The surface we are looking at belongs to a NUDIX domain-containing protein from Lactobacillales. Our binder, an antibody Fv, covers one face of a helix and the stretch of chain that follows it, where exposed hydrophobic side chains sit among charged ones. Every structure and binding outcome here is a computer prediction, and none has been measured in an assay.

Here is the target: MRARVIIYNPKLDSILLIHRKKNGRDYWVIPGGGAKNQETPTQTAIREIKEELDLDFVPQELSSIFEIAEEDEVQKVFLLKPI

And here is the starting antibody: VH: QVQLQESGPGLVAPSQSLSITCTVSGFPLSDYILNWVRQPPGKGLEWLGMILRSGNTFYNSALKSRLSISKDNSKSQVFLKMNSLHTDDTARYYCARLEYNALAYWGQGTTVTVSS VL: DIVLTQSPASLSASVGETVTITCRASGNVDNFLAWYQQKQGKSPQLLVYYAKDLYDGVPSRFSGSGSGTQYSLKINSLQPDDFGSYYCQHNKKGLTFGGGTKLEIK

Predicted structure:
Amino acid sequence: MRARVIIYNPKLDSILLIHRKKNGRDYWVIPGGGAKNQETPTQTAIREIKEELDLDFVPQELSSIFEIAEEDEVQKVFLLKPI
Amino acid sequence: QVQLQESGPGLVAPSQSLSITCTVSGFPLSDYILNWVRQPPGKGLEWLGMILRSGNTFYNSALKSRLSISKDNSKSQVFLKMNSLHTDDTARYYCARLEYNALAYWGQGTTVTVSS
Amino acid sequence: DIVLTQSPASLSASVGETVTITCRASGNVDNFLAWYQQKQGKSPQLLVYYAKDLYDGVPSRFSGSGSGTQYSLKINSLQPDDFGSYYCQHNKKGLTFGGGTKLEIK
């Protein structure tokens, strides 16, 4: 299971993306990552965003909006309420 | 370098209102989530509420009708107001900054005594 | 609301002993669990967050464990400075503290 958090900037009418460079590949992803241990999707989202962006938020700031089934995992997608 | 300092009235009469100010330094208040916690003498910790970066608030459900939390980012100040005080509201009142969904930084607290 | 029940309420131990304090939640708190130490007359200090992660500067003789509704704080080789009160806390559905455990010198 992986969690992704859409962080919308209304001033720029844009969402935040993370630039990745791996094995000669160059791509952009919505912030997030894979669950550790027995994490729920919400805990994965909170931990991954803290690690990637140094941003603390509480569970009540997340809205679950959809899931995406990918080749080998389900992606749980959240919206972070405006800060 | 991160510092939080509470300032309150010390002694307040029952039925009156309590106002406490948390002044922060070493970080921009607009970027963080602040919490209020109290501790009655000889008792445990009780969370009162939090104020999010957005200014939205969440409160302890048992106390919600009496609590108001606000802030002024430009003054680096967070405010707690509690109405209709009882002697049971005698406690040390702390402000604390959230990190890792825990309270990582605490002020020294300020004692409020509710007595006639 | 999710209630946290700490056990034991008080505990006596000697320097050098290993102790374990438990925290049981009335519902799944999804490892949004923290542990605090509070010495007499002082503000609480964060020890553990996310159930298992040590906060910066906390000695490695402290460790957190557990998942779901059952959590523990273990203190290996007690030092004189470790005596005081310990609290668990969750932030799943509002922030809530356990009732505390007082750790006293034997």

Numbering runs sequentially along each chain, with no antibody scheme applied. At the outset, the VL loops lie against the target's T40 to R47, while VH reaches from target K50 through E61 and across to I83. We call the best design so far the parent, and each new design is made from it.

We begin with VH F58→Y / VL D30→Y, which is predicted to weaken affinity. In CDR-H2, the tyrosine rests on target Q60 as the phenylalanine did. In CDR-L1, Y30 stays against target T40 and adds packing and a backbone hydrogen bond with target Q43. These contacts don't explain the decline, and we keep the parent.

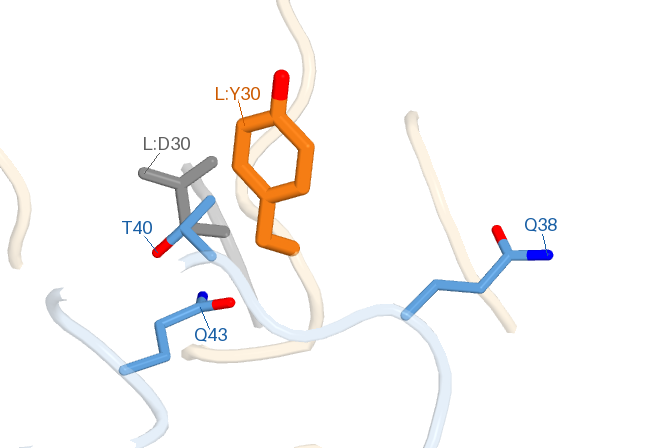
VL D30→Y beside target Q38, T40 and Q43, with the old side chain in gray, the new one in orange and the target in blue. These views use one predicted model apiece and draw its polar contacts as dashes; the text goes by what most predictions agree on, which may be fewer bonds.

For VH L52→F / VL D30→N, we'd expect binding far weaker than the parent's. The CDR-H2 leucine lay against target E61 and the aspartate against target T40, but now there is no reliable pose. A bulkier ring or a lost charge could be responsible.

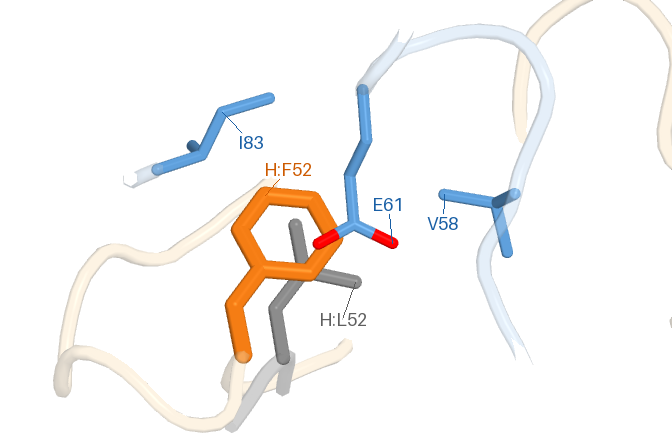
VH L52→F with target V58, E61 and I83.

With VH F58→T / VL N91→I, the modelled complex holds about as tightly as the parent's. Threonine lets go of target Q60, while isoleucine in CDR-L3 settles onto target V58, which asparagine only grazed. Elsewhere, the VL K92 backbone bonds to target Q60 and VL Y50 leaves target R47. Gains and losses may cancel, and the parent stays.

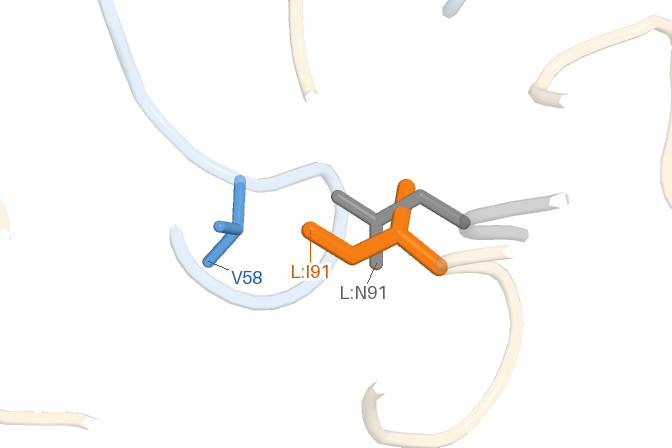
VL N91→I next to target V58.

Now take VH E99→R / VL G94→W: predicted affinity falls sharply, and no trustworthy pose emerges. The CDR-H3 glutamate formed a salt bridge with target K50, though it also sat near the acidic target D54 and D56. Arginine reverses that charge, while tryptophan adds great bulk where the CDR-L3 glycine just brushed target Q60. Either could disrupt the fit.

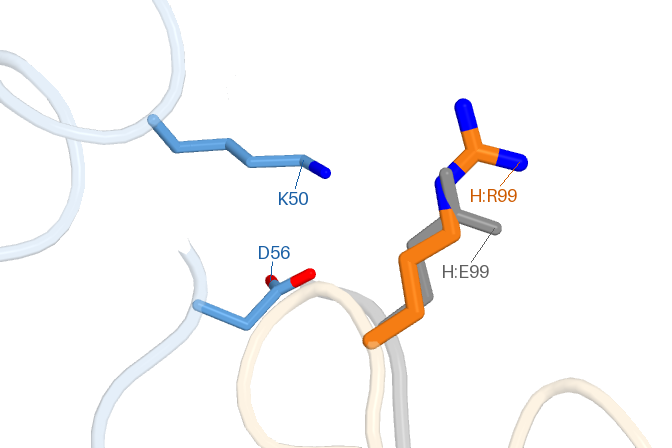
VH E99→R with target K50 and D56.

For VH S54→G / VL F32→Y, we'd expect weaker binding than the parent's. Glycine gives up most of serine's contact with target I83. The CDR-L1 tyrosine still covers target Q43, I46 and P59, losing T42 but bonding to the Q43 backbone. Nearby, VH L52 replaces VH R53 against target I83, and VL Y50 loses target R47. The new hydrogen bond apparently cannot offset the rest.

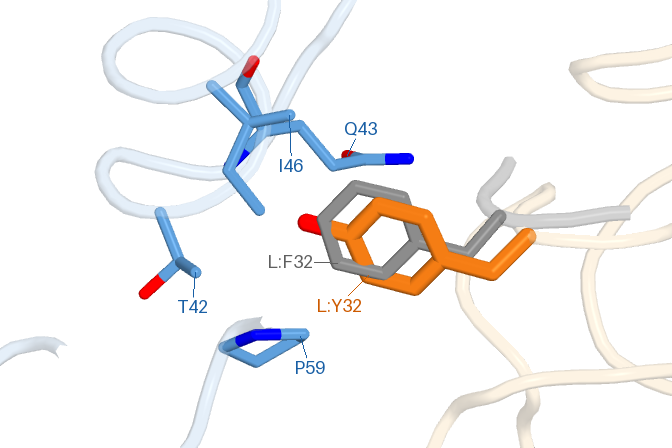
VL F32→Y among target T42, Q43, I46 and P59.

The complex with VL F32→L alone is predicted to be tighter than the parent's. Leucine keeps the hydrophobic contacts with target I46 and P59 and releases the polar T42 and Q43. Its neighbours, VL D30 and N31, now hydrogen-bond to target T40 and Q43 respectively, and VL Y50 reaches target I46, although VH R53 loses its salt bridge to target E61. The smaller side chain plausibly lets the loop settle against the helix. This becomes our parent.

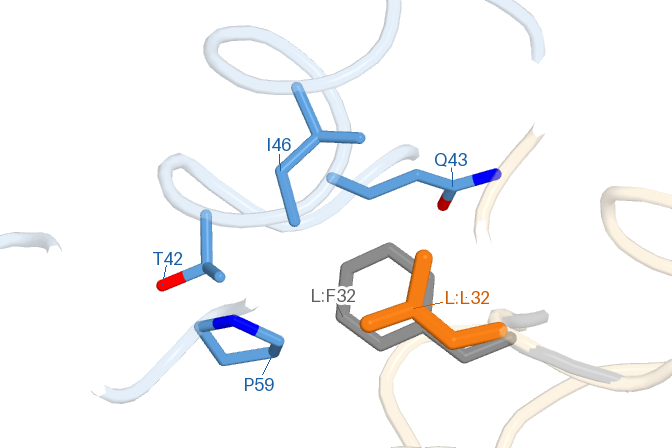
VL F32→L with target T42, Q43, I46 and P59.

Next is VL N31→S / VL L32→F, which lowers computed affinity. Serine loses asparagine's hydrogen bond to target Q43. The ring regains its old contacts and the VH R53 salt bridge returns, but VL D30 trades its bond to target T40 for a backbone bond to Q43, and VL Y50 leaves target I46. That fits a preference for leucine, though serine may contribute. We keep the leucine parent.

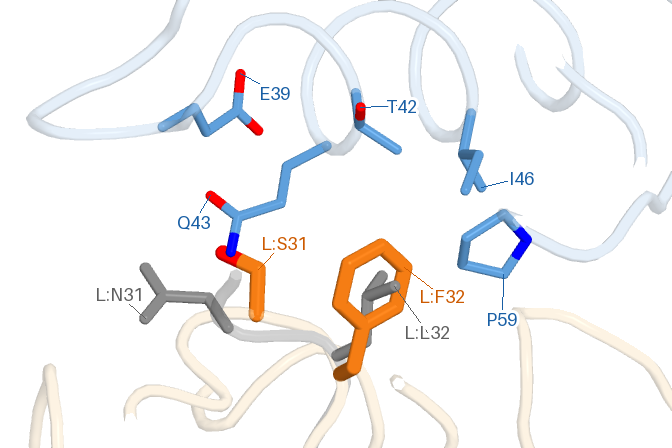
VL N31→S / VL L32→F with target E39, T42, Q43, I46 and P59.

For VH E99→R / VL K92→L, we'd expect binding to fall below the parent's. The CDR-L3 leucine rests on target P59, which lysine hardly reached. Arginine, though, replaces the salt bridge to target K50 with two positive charges side by side. Both designs carrying it decline, which suggests repulsion, although neither tests it alone.

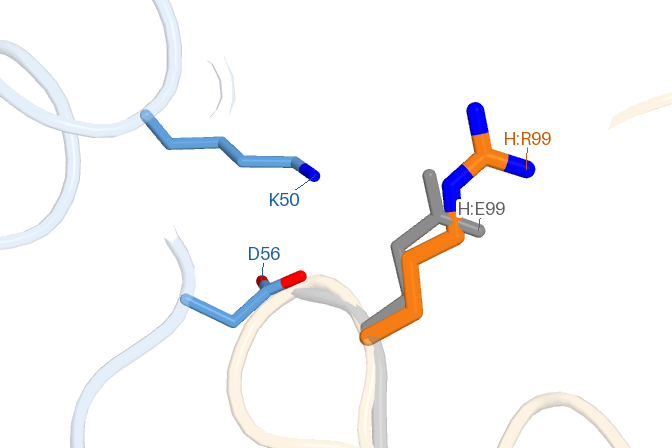
VH E99→R facing target K50 and D56.

The complex with VH R53→Y is predicted to be far looser than the parent's, with no dependable pose. This CDR-H2 arginine lay along target L55 and I83 and hydrogen-bonded to the target D56 backbone. Here a single mutation is responsible. Presumably a rigid, neutral ring cannot imitate a long, flexible cation beside this acidic loop.

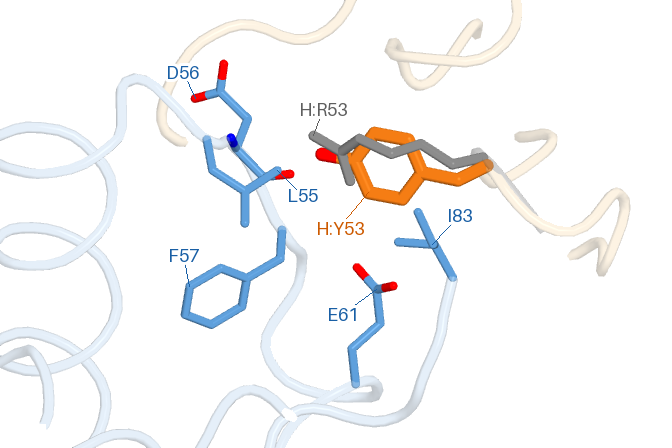
VH R53→Y, laid onto the parent's pose, with target L55, D56, F57, E61 and I83.

Consider VH S54→D / VH Y100→K: predicted affinity drops steeply, and the pose is again uncertain. Serine touched target I83, while the CDR-H3 tyrosine lay against target K50 and bonded through its backbone to target D56. An acid beside isoleucine and a lysine beside lysine both look unfavorable, but we can't separate their effects.

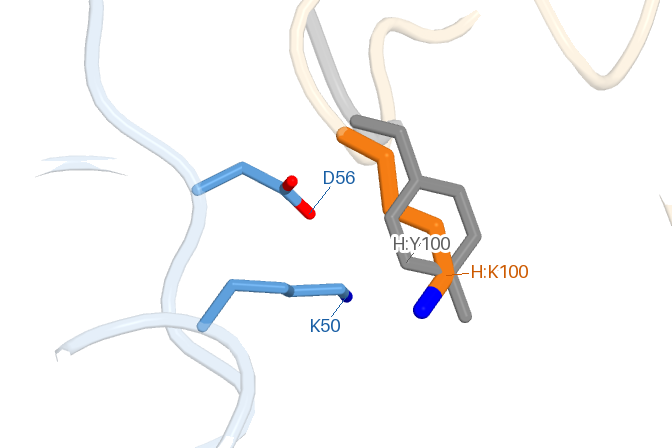
VH Y100→K, laid onto the parent's pose, with target K50 and D56.

For VH Y100→Q / VH N101→F, we'd expect much weaker binding than the parent's, and the complex cannot be placed with confidence. Glutamine removes the ring that covered target K50. Phenylalanine lacks the amide that let asparagine hydrogen-bond to the target F57 backbone. Either loss might unseat CDR-H3.

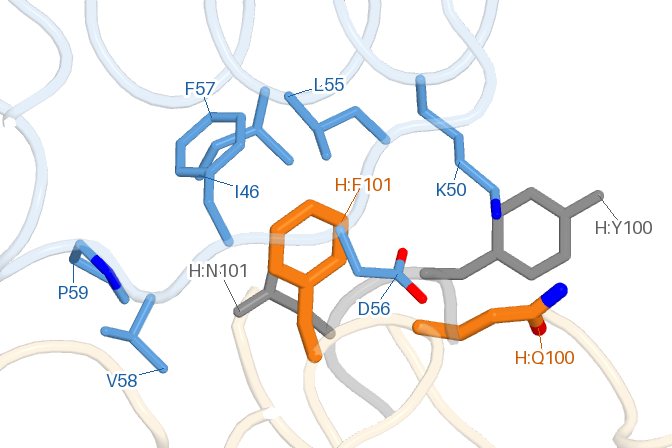
VH Y100→Q / VH N101→F with target I46, K50, L55, D56, F57, V58 and P59.

With VH L98→N / VL Y50→S, the modelled complex is much less tight than the parent's. Position 98 in CDR-H3 only skims target D56 and V58, before and after. In CDR-L2, however, tyrosine covered target I46 and R47, whereas serine merely brushes target Q43. That lost packing is the likelier cause, though the leucine could also support its own loop.

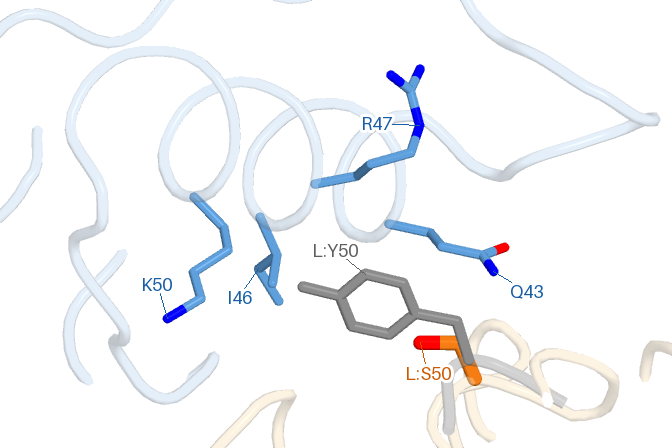
VL Y50→S with target Q43, I46, R47 and K50.

Then we have VH R53→Y / VL Y50→D, predicted to weaken affinity greatly and leaving no credible pose. Gone are both the arginine that lay on target L55 and I83 and the ring that covered target I46 and R47. Since VH R53→Y does this by itself, we learn little about the aspartate.

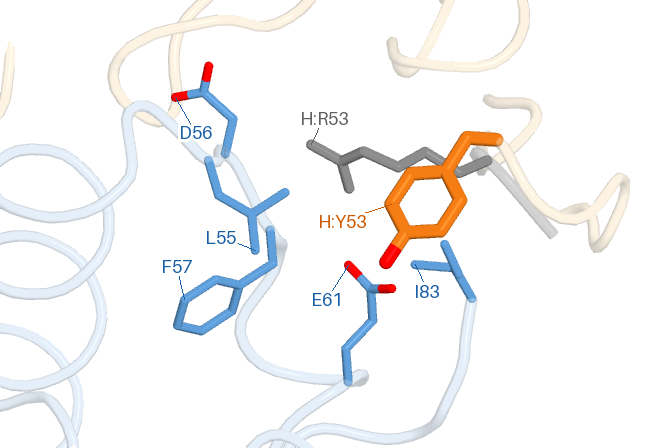
VH R53→Y, overlaid on the parent's pose, near target L55, D56, F57, E61 and I83.

For VH F58→L / VL N31→G, we'd expect stronger binding than the parent's. Leucine takes over the ring's contact with target Q60, while glycine surrenders the hydrogen bond to target Q43, so that bond seems dispensable. The contacts offer no clear reason for the gain. Both mutations carry forward into the new parent.

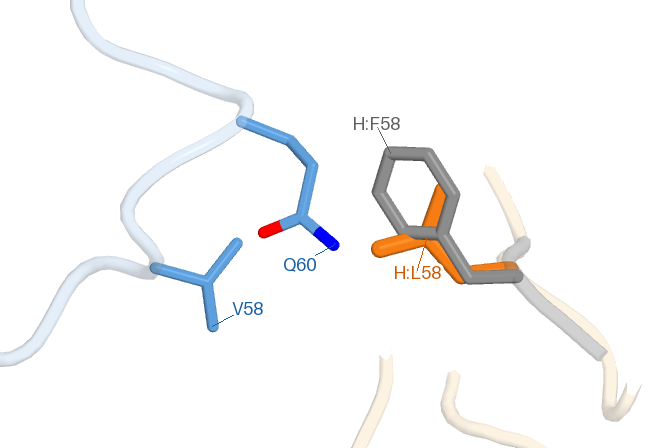
VH F58→L beside target V58 and Q60.

The complex with VH N56→D / VL L33→F is predicted to bind more tightly than that parent. In CDR-H2, asparagine had no lasting target contact, but aspartate forms a salt bridge with target K81. VL position 33 makes no steady contact either way. Meanwhile VH I33 meets target F57, and VH S54 leaves target I83. The new charge pair is an appealing explanation, though the phenylalanine could help by reshaping CDR-L1. We keep both.

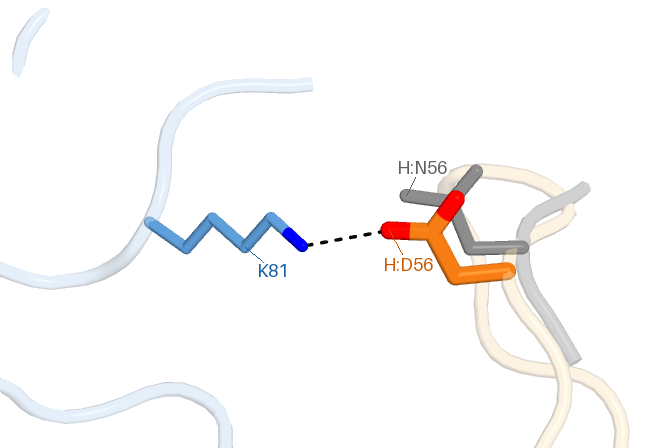
VH N56→D with target K81.

That last design is the best overall. It carries VH N56→D / VH F58→L / VL N31→G / VL F32→L / VL L33→F, and is predicted to bind far better than the start, with a confidently modelled interface.

Here is its sequence: VH: QVQLQESGPGLVAPSQSLSITCTVSGFPLSDYILNWVRQPPGKGLEWLGMILRSGDTLYNSALKSRLSISKDNSKSQVFLKMNSLHTDDTARYYCARLEYNALAYWGQGTTVTVSS VL: DIVLTQSPASLSASVGETVTITCRASGNVDGLFAWYQQKQGKSPQLLVYYAKDLYDGVPSRFSGSGSGTQYSLKINSLQPDDFGSYYCQHNKKGLTFGGGTKLEIK

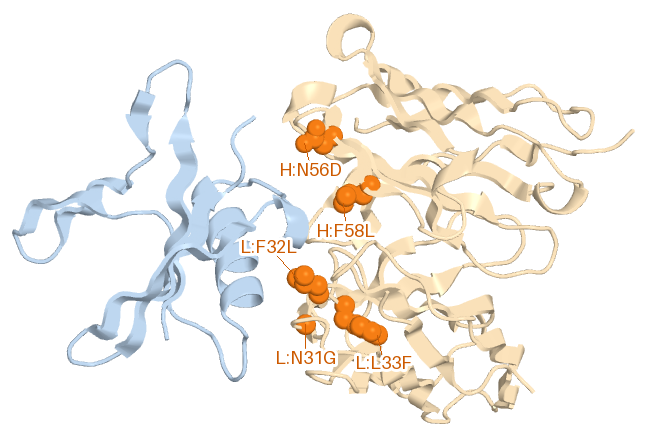
The whole final complex, with the target in pale blue, the antibody in pale orange and the side chains that differ from the start as orange spheres.

So what does this target want? The predictions favor a compact hydrophobic residue at VL 32, leucine over phenylalanine, against target I46 and P59, and an arginine at VH 53 lying along target L55 and I83. Those two preferences rest on single mutations.

From the paired mutations we infer the rest. The predictions favor acids facing the target's lysines, with VH E99 at K50 and VH D56 at K81. They favor tyrosines at VH 100 and VL 50 to cover target K50 and R47, an asparagine at VH 101 to meet the target F57 backbone, and leucine at VH 58 against target Q60. They argue against positive charge beside target K50, against stripping away those tyrosines and, more tentatively, against new aromatic bulk at VH 52 or VL 30. Extra contacts alone are no guarantee of a better predicted binder.